# A nanobody against heat shock protein HslJ

The target is heat shock protein HslJ from Taibaiella.

Target sequence: MRYLLVLSLFALASCSATRQTGKSADTAAKASLKGTVWTLSRIPGTEMEKTRKPVTILLSDTSARYGGYGGCNGYGGDYVLNGDSLKLGEVLATMMACKPGSHTENNFFKALRETNMYQISGDKLLLKNGNTTLAELTRSKKD

Starting nanobody, numbered sequentially rather than by an antibody scheme: QVQLVESGGGLVQPGRSLRLSCAASGYTVSTYIQAWYRQAPGKQRELVASINFFGGRDYADSVKGRFTISRDNGKNTVYLQMNSLKPEDTAVYYCNVVGSDYWGQGTQVTVSS

Here is the predicted structure of the unmutated complex.
């Protein structure tokens, strides 16, 4: 019954603070919610007609504003973001009459209005209400 | 307080060009979606063009290829370049912050011989 105190100084030689500033961590594998253009891929339980151009959303990282192309109209609003909680508020859009029989814009705006959470996995964004996925989006290709 | 002031309207002959300006104050144009609408006498106000915060543009079919929306963030101003004007383009033109009740007072464009 006698303990040998081995003082192990593992000096993790942090090789001196080279590049602790200016050289950001690896961001290549995961998109940020804000500042990324997201393209709508699917609204669960609906069929999506072809639209003239991709349905998109961007959350500004310089203001609490979001917007994009809804399938017919341009749209936007204010968002509140707190951790994984996301509220997109009232969806406000230009007032173009959409093609008869189209439904993607209305379904997408409903998904935006009902969103209270989000989840990002790689290039995918899920807009959610609790555990229910309302819309699936994919990071848009650059340019 | 938000203000939108349209200018650049006038009387022009068919085939000529005009550039409309929307000078904005009280907000930053690059953080909102901007739109141009027009209203002819006895008609409903209709969307002409819009520009979003990442520079995406959209146009009514009746003006595609003739009209161009743009913005100058340094001047906090949105433009509508209107080329190859037709009598059917005669209207009061309004700029608007999409998602708001903020409108300018409008500028008259008249295309006539």
């Amino acid at each position: 019954m006698r303990y040998l105190l081995v003082l192990s100084l593992f000096a993790l030689a942090s090789c001196s603070a080279t590049r602790q500033t200016g050289k950001s961590a690896d961001t290549a594998a995961k998109a940020s919610l804000k500042g990324t253009v997201w393209t709508l891929s699917r609204i669960p339980g609906t069929e999506m007609e072809k639209t003239r151009k991709p349905v998109t959303i961007l959350l500004s990282d310089t203001s609490a504003r979001y917007g994009g192309y809804g399938g017919c109209n341009g749209y936007g609003g204010d968002y509140v973001l707190n951790g994984d909680s996301l509220k997109l508020g009232e969806v406000l859009a230009t007032m173009m009459a959409c093609k008869p029989g189209s439904h993607t814009e209305n379904n997408f705006f409903k998904a935006l209005r009902e969103t209270n959470m989000y989840q990002i996995s790689g290039d995918k964004l899920l807009l959610k209400n609790g555990n229910t996925t309302l819309a699936e989006l994919t990071r848009s290709k650059k340019d | 307080q938000v203000q939108l002031v349209e200018s650049g309207g006038g009387l022009v002959q068919p085939g000529r060009s005009l550039r409309l300006s929307c000078a904005a104050s009280g907000y930053t144009v690059s953080t909102y979606i901007q739109a141009w609408y027009r209203q002819a006498p006895g008609k409903q106000r209709e969307l002409v063009a819009s520009i979003n915060f990442f520079g995406g543009r959209d146009y009514a079919d009746s003006v595609k290829g003739r009209f161009t929306i743009s913005r100058d963030n340094g001047k906090n101003t949105v433009y509508l370049q209107m080329n190859s004007l037709k009598p059917e383009d005669t209207a009061v033109y309004y700029c608007n912050v999409v998602g708001s009740d903020y409108w300018g007072q409008g500028t008259q464009v008249t295309v006539s011989s």

All structures and effects on binding described here come from computation, not from experiment.

## Threonine 31 to aspartate

The first variant changes threonine 31 to aspartate in CDR1, where the threonine only grazes the target's Thr62 and Arg65. The replacement is predicted to be neutral, and the starting design remains the template. Asp31 forms a backbone hydrogen bond to Arg65, a kind of contact that needs no particular side chain, which may be why the added charge brings no advantage.

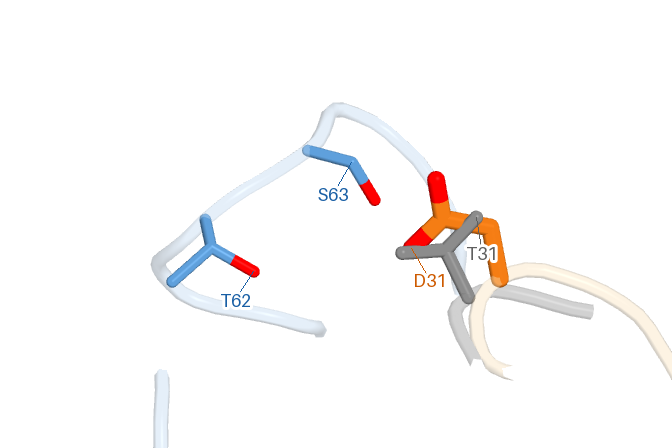
Threonine 31 to aspartate near Thr62 and Ser63, with the old side chain gray, the new one orange and the target's residues blue. Throughout, dashed lines are the polar contacts of just the one model drawn; the text counts only contacts that most of the models share.

## Isoleucine 33 to tyrosine, glycine 99 to tryptophan

Two replacements come together: isoleucine 33 to tyrosine in CDR1 and glycine 99 to tryptophan in CDR3. Ile33 rests against the target's Tyr75, while Gly99 brushes its Leu92. This variant is predicted to bind worse and is dropped. No reliable binding arrangement emerges, so the loss cannot be traced to either the buried hydroxyl a tyrosine might bring or the bulk of the tryptophan.

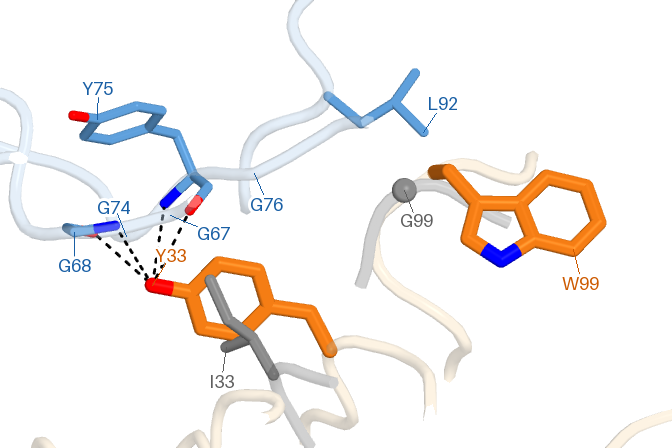
Isoleucine 33 to tyrosine and glycine 99 to tryptophan, with the target's Gly74, Tyr75, Gly76 and Leu92.

## Phenylalanine 54 to methionine

In CDR2, Phe54 lies against the target's Val37 and Leu58. Changing phenylalanine 54 to methionine is predicted to weaken binding, so the template stands. The variant's placement is uncertain, but a flexible chain plausibly covers this hydrophobic patch less well than a rigid ring.

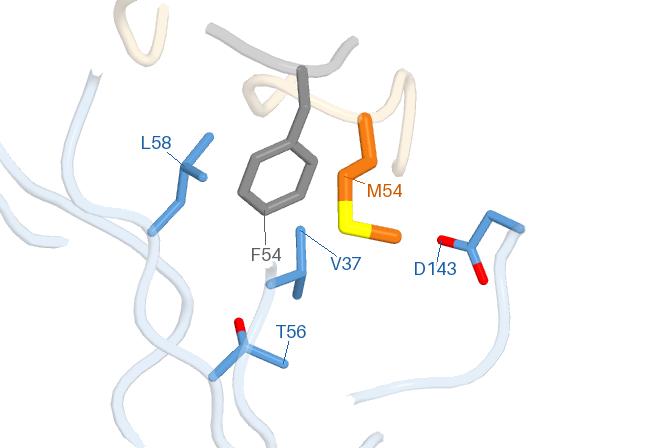
Phenylalanine 54 to methionine beside the target's Val37, Thr56 and Leu58.

## Arginine 57 to threonine, aspartate 58 to asparagine

This variant changes arginine 57 to threonine and aspartate 58 to asparagine, both in CDR2. The backbone of Arg57 hydrogen-bonds to the target's Lys53, and Asp58 forms a salt bridge with its Arg52. The pair is predicted to be beneficial and enters the template.

Thr57 keeps the backbone bond, while Asn58 trades the salt bridge for a hydrogen bond to the backbone of the target's Cys72. An amide can donate a hydrogen bond where a carboxylate cannot, and removing the arginine may ease repulsion from the target's basic loop. Either could account for the gain.

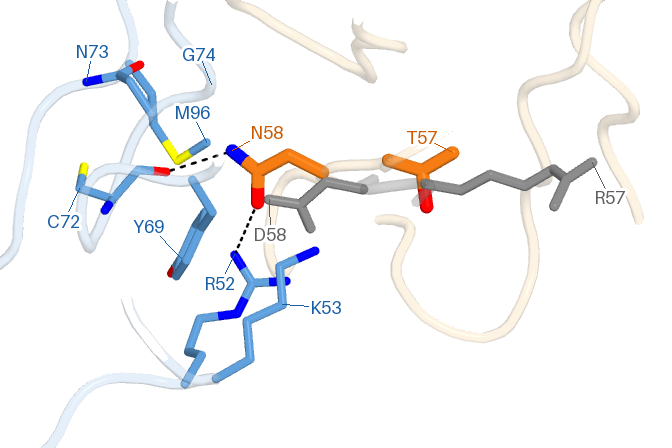
Arginine 57 to threonine and aspartate 58 to asparagine, with the target's Arg52, Lys53, Tyr69 and Cys72.

## Asparagine 52 to phenylalanine

The binder's Asn52, in CDR2, makes only glancing contact with the target's Gly68. With asparagine 52 to phenylalanine, the nanobody is expected to be a weaker binder, and the asparagine stays. The ring does pack against the target's Gly68, Tyr69 and Gly74, so the contacts alone do not explain the loss. Touching more of the target is not necessarily an advantage.

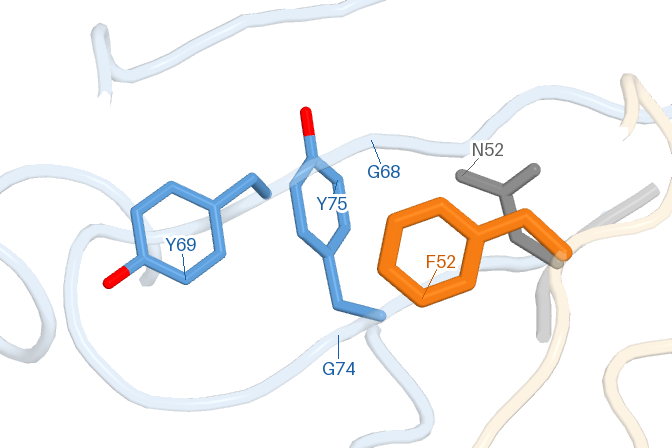
Asparagine 52 to phenylalanine among the target's Gly68, Tyr69, Gly74 and Tyr75.

## Phenylalanine 54 to leucine

In the current template, Phe54 covers the target's Leu58, Ser60, Tyr66 and Gly67. Changing phenylalanine 54 to leucine is predicted to be strongly deleterious and is not retained. The complex cannot be modelled with confidence. Glycine leaves a strand's backbone exposed, and a flat ring probably lies on such a surface better than a forked aliphatic group.

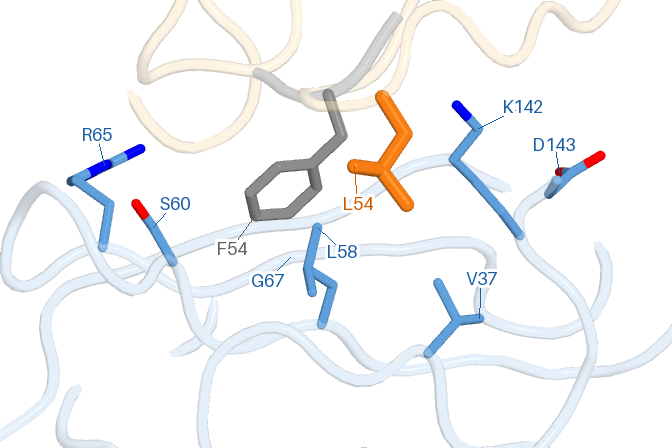
Phenylalanine 54 to leucine near the target's Leu58, Ser60, Arg65 and Gly67.

## Phenylalanine 54 to isoleucine

Changing phenylalanine 54 to isoleucine puts a β-branched side chain in place of the ring that spans the target's Leu58 and Gly67. The variant is predicted to bind worse, leaving the template unchanged. Its position on the target is again unresolved. Together with methionine and leucine, it suggests that hydrophobicity alone is not enough here.

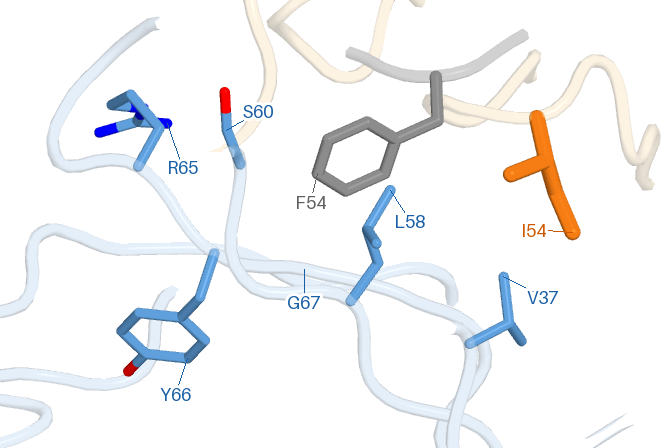
Phenylalanine 54 to isoleucine, with the target's Leu58, Ser60, Tyr66 and Gly67.

## Tyrosine 32 to valine, phenylalanine 54 to tryptophan

Here tyrosine 32 to valine in CDR1 accompanies phenylalanine 54 to tryptophan. Tyr32 leans on the target's Arg65, and Phe54 occupies the patch around its Leu58. The combination is predicted to weaken binding and is set aside. There is no dependable structure to inspect. Valine may forfeit the favorable pairing of a ring with arginine, or tryptophan may be too large, but the effects cannot be separated.

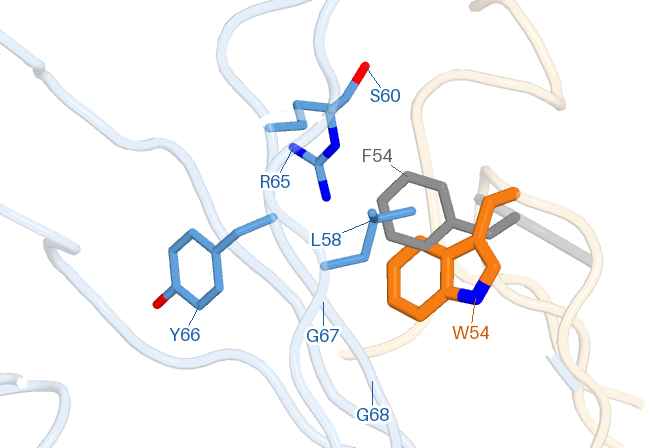
Phenylalanine 54 to tryptophan beside the target's Leu58, Ser60, Arg65 and Tyr66.

## Asparagine 58 to tyrosine

The binder's Asn58 hydrogen-bonds to the backbone of the target's Cys72. After a change of asparagine 58 to tyrosine, the nanobody is expected to be a much weaker binder, and the template is kept. No convincing complex results. A long, rigid phenol probably cannot put its polar group where the compact amide sits.

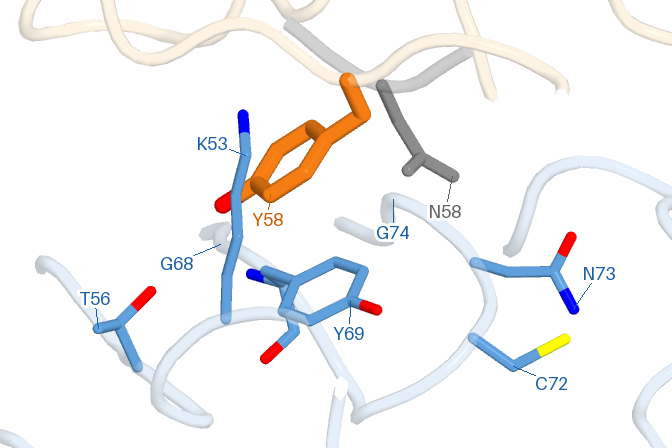
Asparagine 58 to tyrosine near the target's Lys53, Tyr69, Cys72 and Asn73.

## Isoleucine 33 to tryptophan

Changing isoleucine 33 to tryptophan enlarges the side chain that meets the target's Tyr75. This replacement is predicted to be deleterious and is discarded. The binding geometry is uncertain, though the fused rings may exceed the room available against the target's strand.

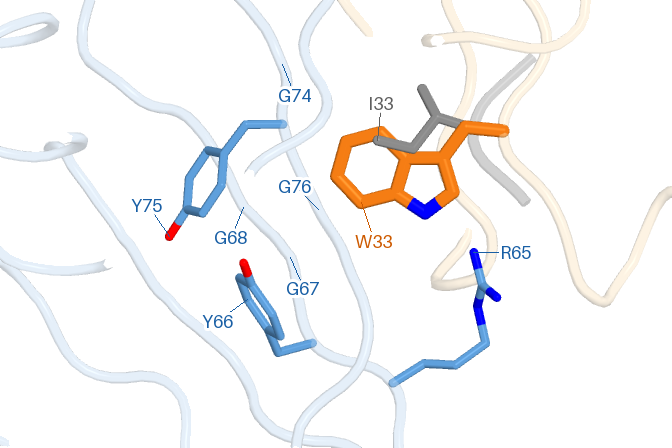
Isoleucine 33 to tryptophan, with the target's Gly67, Gly68, Gly74, Tyr75 and Gly76.

## Phenylalanine 54 to leucine, asparagine 58 to aspartate

This variant combines phenylalanine 54 to leucine with asparagine 58 to aspartate, altering the ring on the target's Leu58 and the amide bonded to its Cys72. It is predicted to bind worse and is not adopted. The model settles on no trustworthy arrangement. Leucine is already unfavorable alone, so the result does not show that the restored aspartate is harmful.

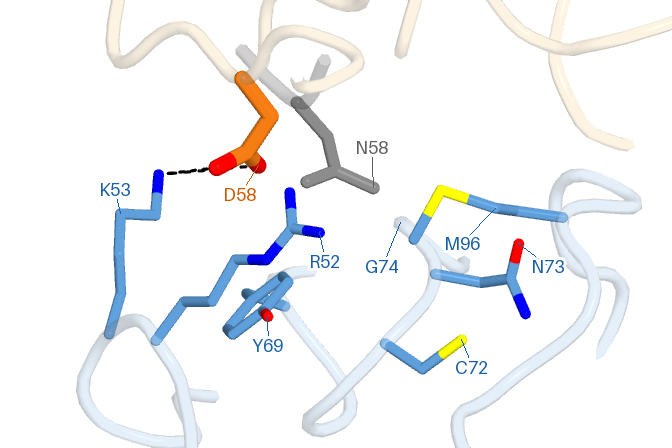
Asparagine 58 to aspartate near the target's Arg52, Lys53 and Cys72.

## Asparagine 58 to methionine

Changing asparagine 58 to methionine substitutes a thioether for the amide that reaches the target's Cys72 backbone. The replacement is predicted to weaken binding, and Asn58 remains. Although the new contacts cannot be established, methionine has no side-chain hydrogen-bond donor, which is a likely reason.

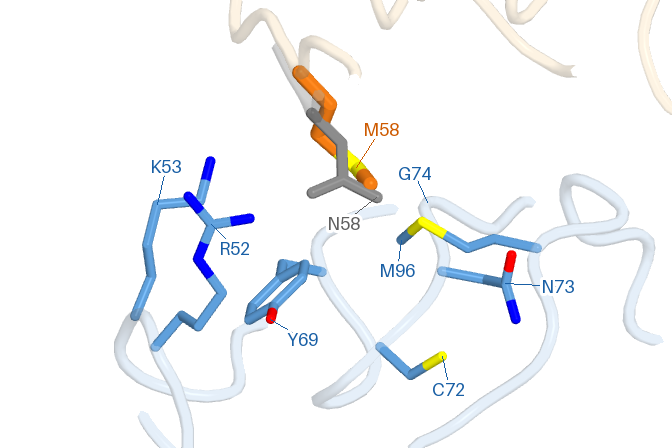
Asparagine 58 to methionine among the target's Tyr69, Cys72, Asn73 and Met96.

## Tyrosine 32 to phenylalanine, asparagine 58 to alanine

Tyrosine 32 to phenylalanine takes the hydroxyl off the ring beside the target's Arg65, and asparagine 58 to alanine removes the amide bonded to its Cys72. Together they are predicted to be strongly deleterious, and neither is kept. The variant has no well-defined placement. Loss of the amide would fit the tyrosine and methionine results at position 58, but the change at 32 may also contribute.

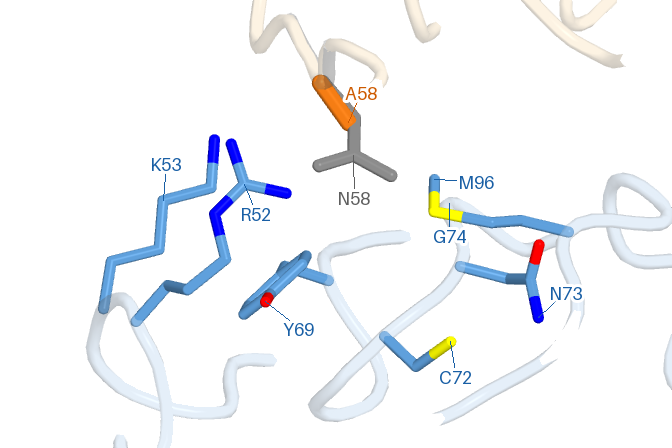
Asparagine 58 to alanine, laid onto the template's pose, with the target's Tyr69, Cys72 and Asn73.

## Isoleucine 33 to phenylalanine

The template still has Ile33 against the target's Tyr75. With isoleucine 33 to phenylalanine, the nanobody is predicted to bind much better, and this variant becomes the template.

Phe33 keeps the contact with Tyr75 and extends to the target's Gly74 and Thr94, linking a strand to a neighboring loop. CDR2 also adjusts: the binder's Phe53 leaves the target's Tyr66 and Gly67 and gains Gly77, while Phe54 gains Arg65. A plain phenyl ring seems to fill a space that isoleucine underfills and tryptophan overfills. Tyrosine, tried only alongside Trp99, cannot be judged separately.

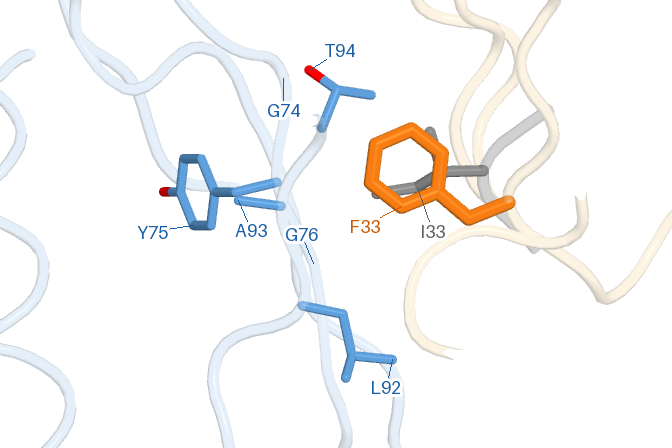
Isoleucine 33 to phenylalanine, with the target's Gly74, Tyr75, Gly76 and Thr94.

## Phenylalanine 53 to tryptophan

Phe53, in CDR2, now lies on the target's Arg65, Gly76 and Gly77. Changing phenylalanine 53 to tryptophan is predicted to strengthen binding and is carried into the template.

Trp53 touches the same residues, but its broader face probably covers the glycines more fully and pairs better with the arginine's positive charge. Elsewhere, the binder's Tyr59 gains a backbone hydrogen bond to the target's Arg52, and Thr31 loses one it had been making to Arg65, so a small repositioning may also play a part.

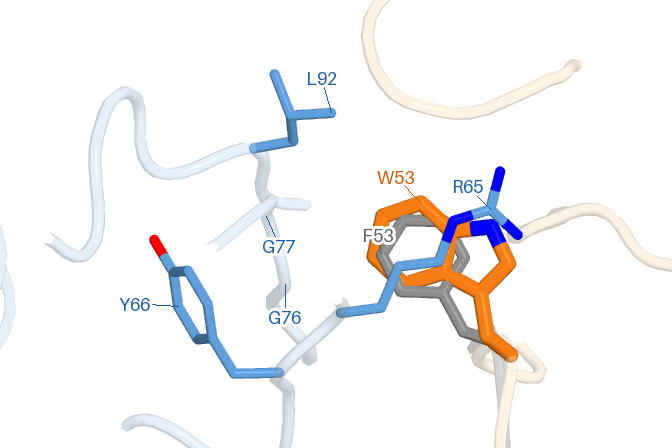
Phenylalanine 53 to tryptophan beside the target's Arg65, Gly76 and Gly77.

## Tryptophan 53 to phenylalanine, glycine 56 to isoleucine

This variant pairs tryptophan 53 to phenylalanine with glycine 56 to isoleucine in CDR2. Trp53 covers the target's Arg65, Gly76 and Gly77, whereas Gly56 has no consistent partner. The result is expected to be a weaker binder, and the template holds. Phe53 keeps the same neighbors, and Ile56 finds no stable contact. The return to the smaller ring could suffice to explain the loss, although replacing a glycine may also strain the loop.

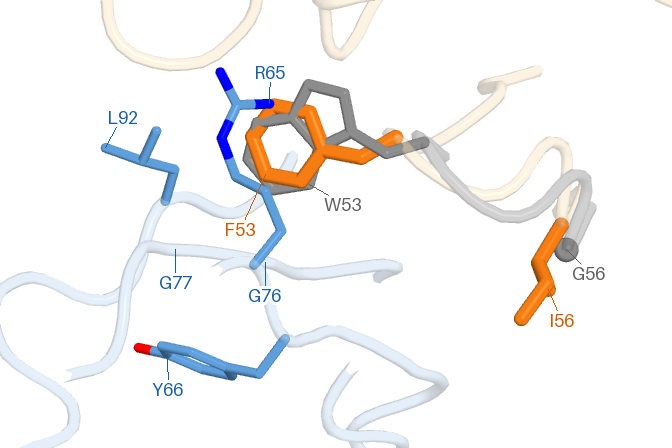
Tryptophan 53 to phenylalanine and glycine 56 to isoleucine, with the target's Arg65, Gly76 and Gly77.

## The resulting design

The best design carries Phe33, Trp53, Thr57 and Asn58. It is predicted to bind much better than the starting nanobody, and its interface is modelled with confidence.

Final sequence: QVQLVESGGGLVQPGRSLRLSCAASGYTVSTYFQAWYRQAPGKQRELVASINWFGGTNYADSVKGRFTISRDNGKNTVYLQMNSLKPEDTAVYYCNVVGSDYWGQGTQVTVSS

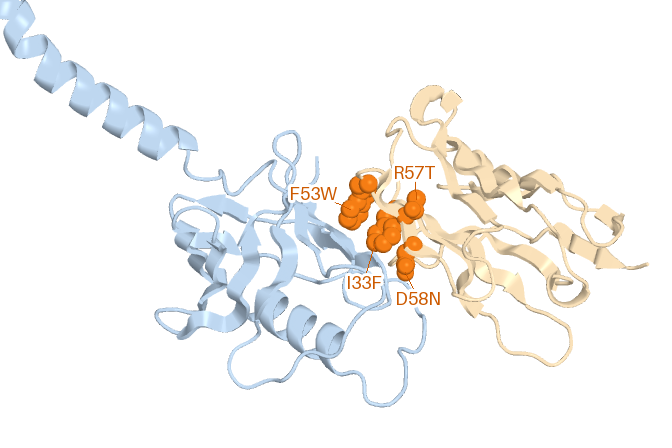
The whole final complex, with the target pale blue, the binder pale orange and the side chains that differ from the start as orange spheres.

## What this target wants from a binder

The predictions favor flat aromatic side chains, each sized to its place on the target's glycine-rich strands. Binder position 33 does best with phenylalanine, against Gly74, Tyr75 and Thr94. Position 53 prefers tryptophan, over Arg65, Gly76 and Gly77. Position 54 keeps phenylalanine, on the target's Leu58, Ser60 and the stretch from Arg65 to Gly67.

At binder position 58, they favor a compact amide that bonds to the target's Cys72 backbone and packs against Tyr69, adopted together with threonine at 57. The target's basic loop is held by backbone hydrogen bonds from Thr57 to Lys53 and from Tyr59 to Arg52, and by a salt bridge from Asp61 to Arg52. The binder's Tyr37, Leu47 and Val98 engage the target loop from Leu92 to Met96, though their importance is untested.

The predictions argue against aliphatic side chains at binder position 54, tyrosine or methionine at 58, tryptophan at 33 and phenylalanine at 52, while aspartate at 31 offers no gain. Added bulk is favored only where its shape appears to match the surface beneath it.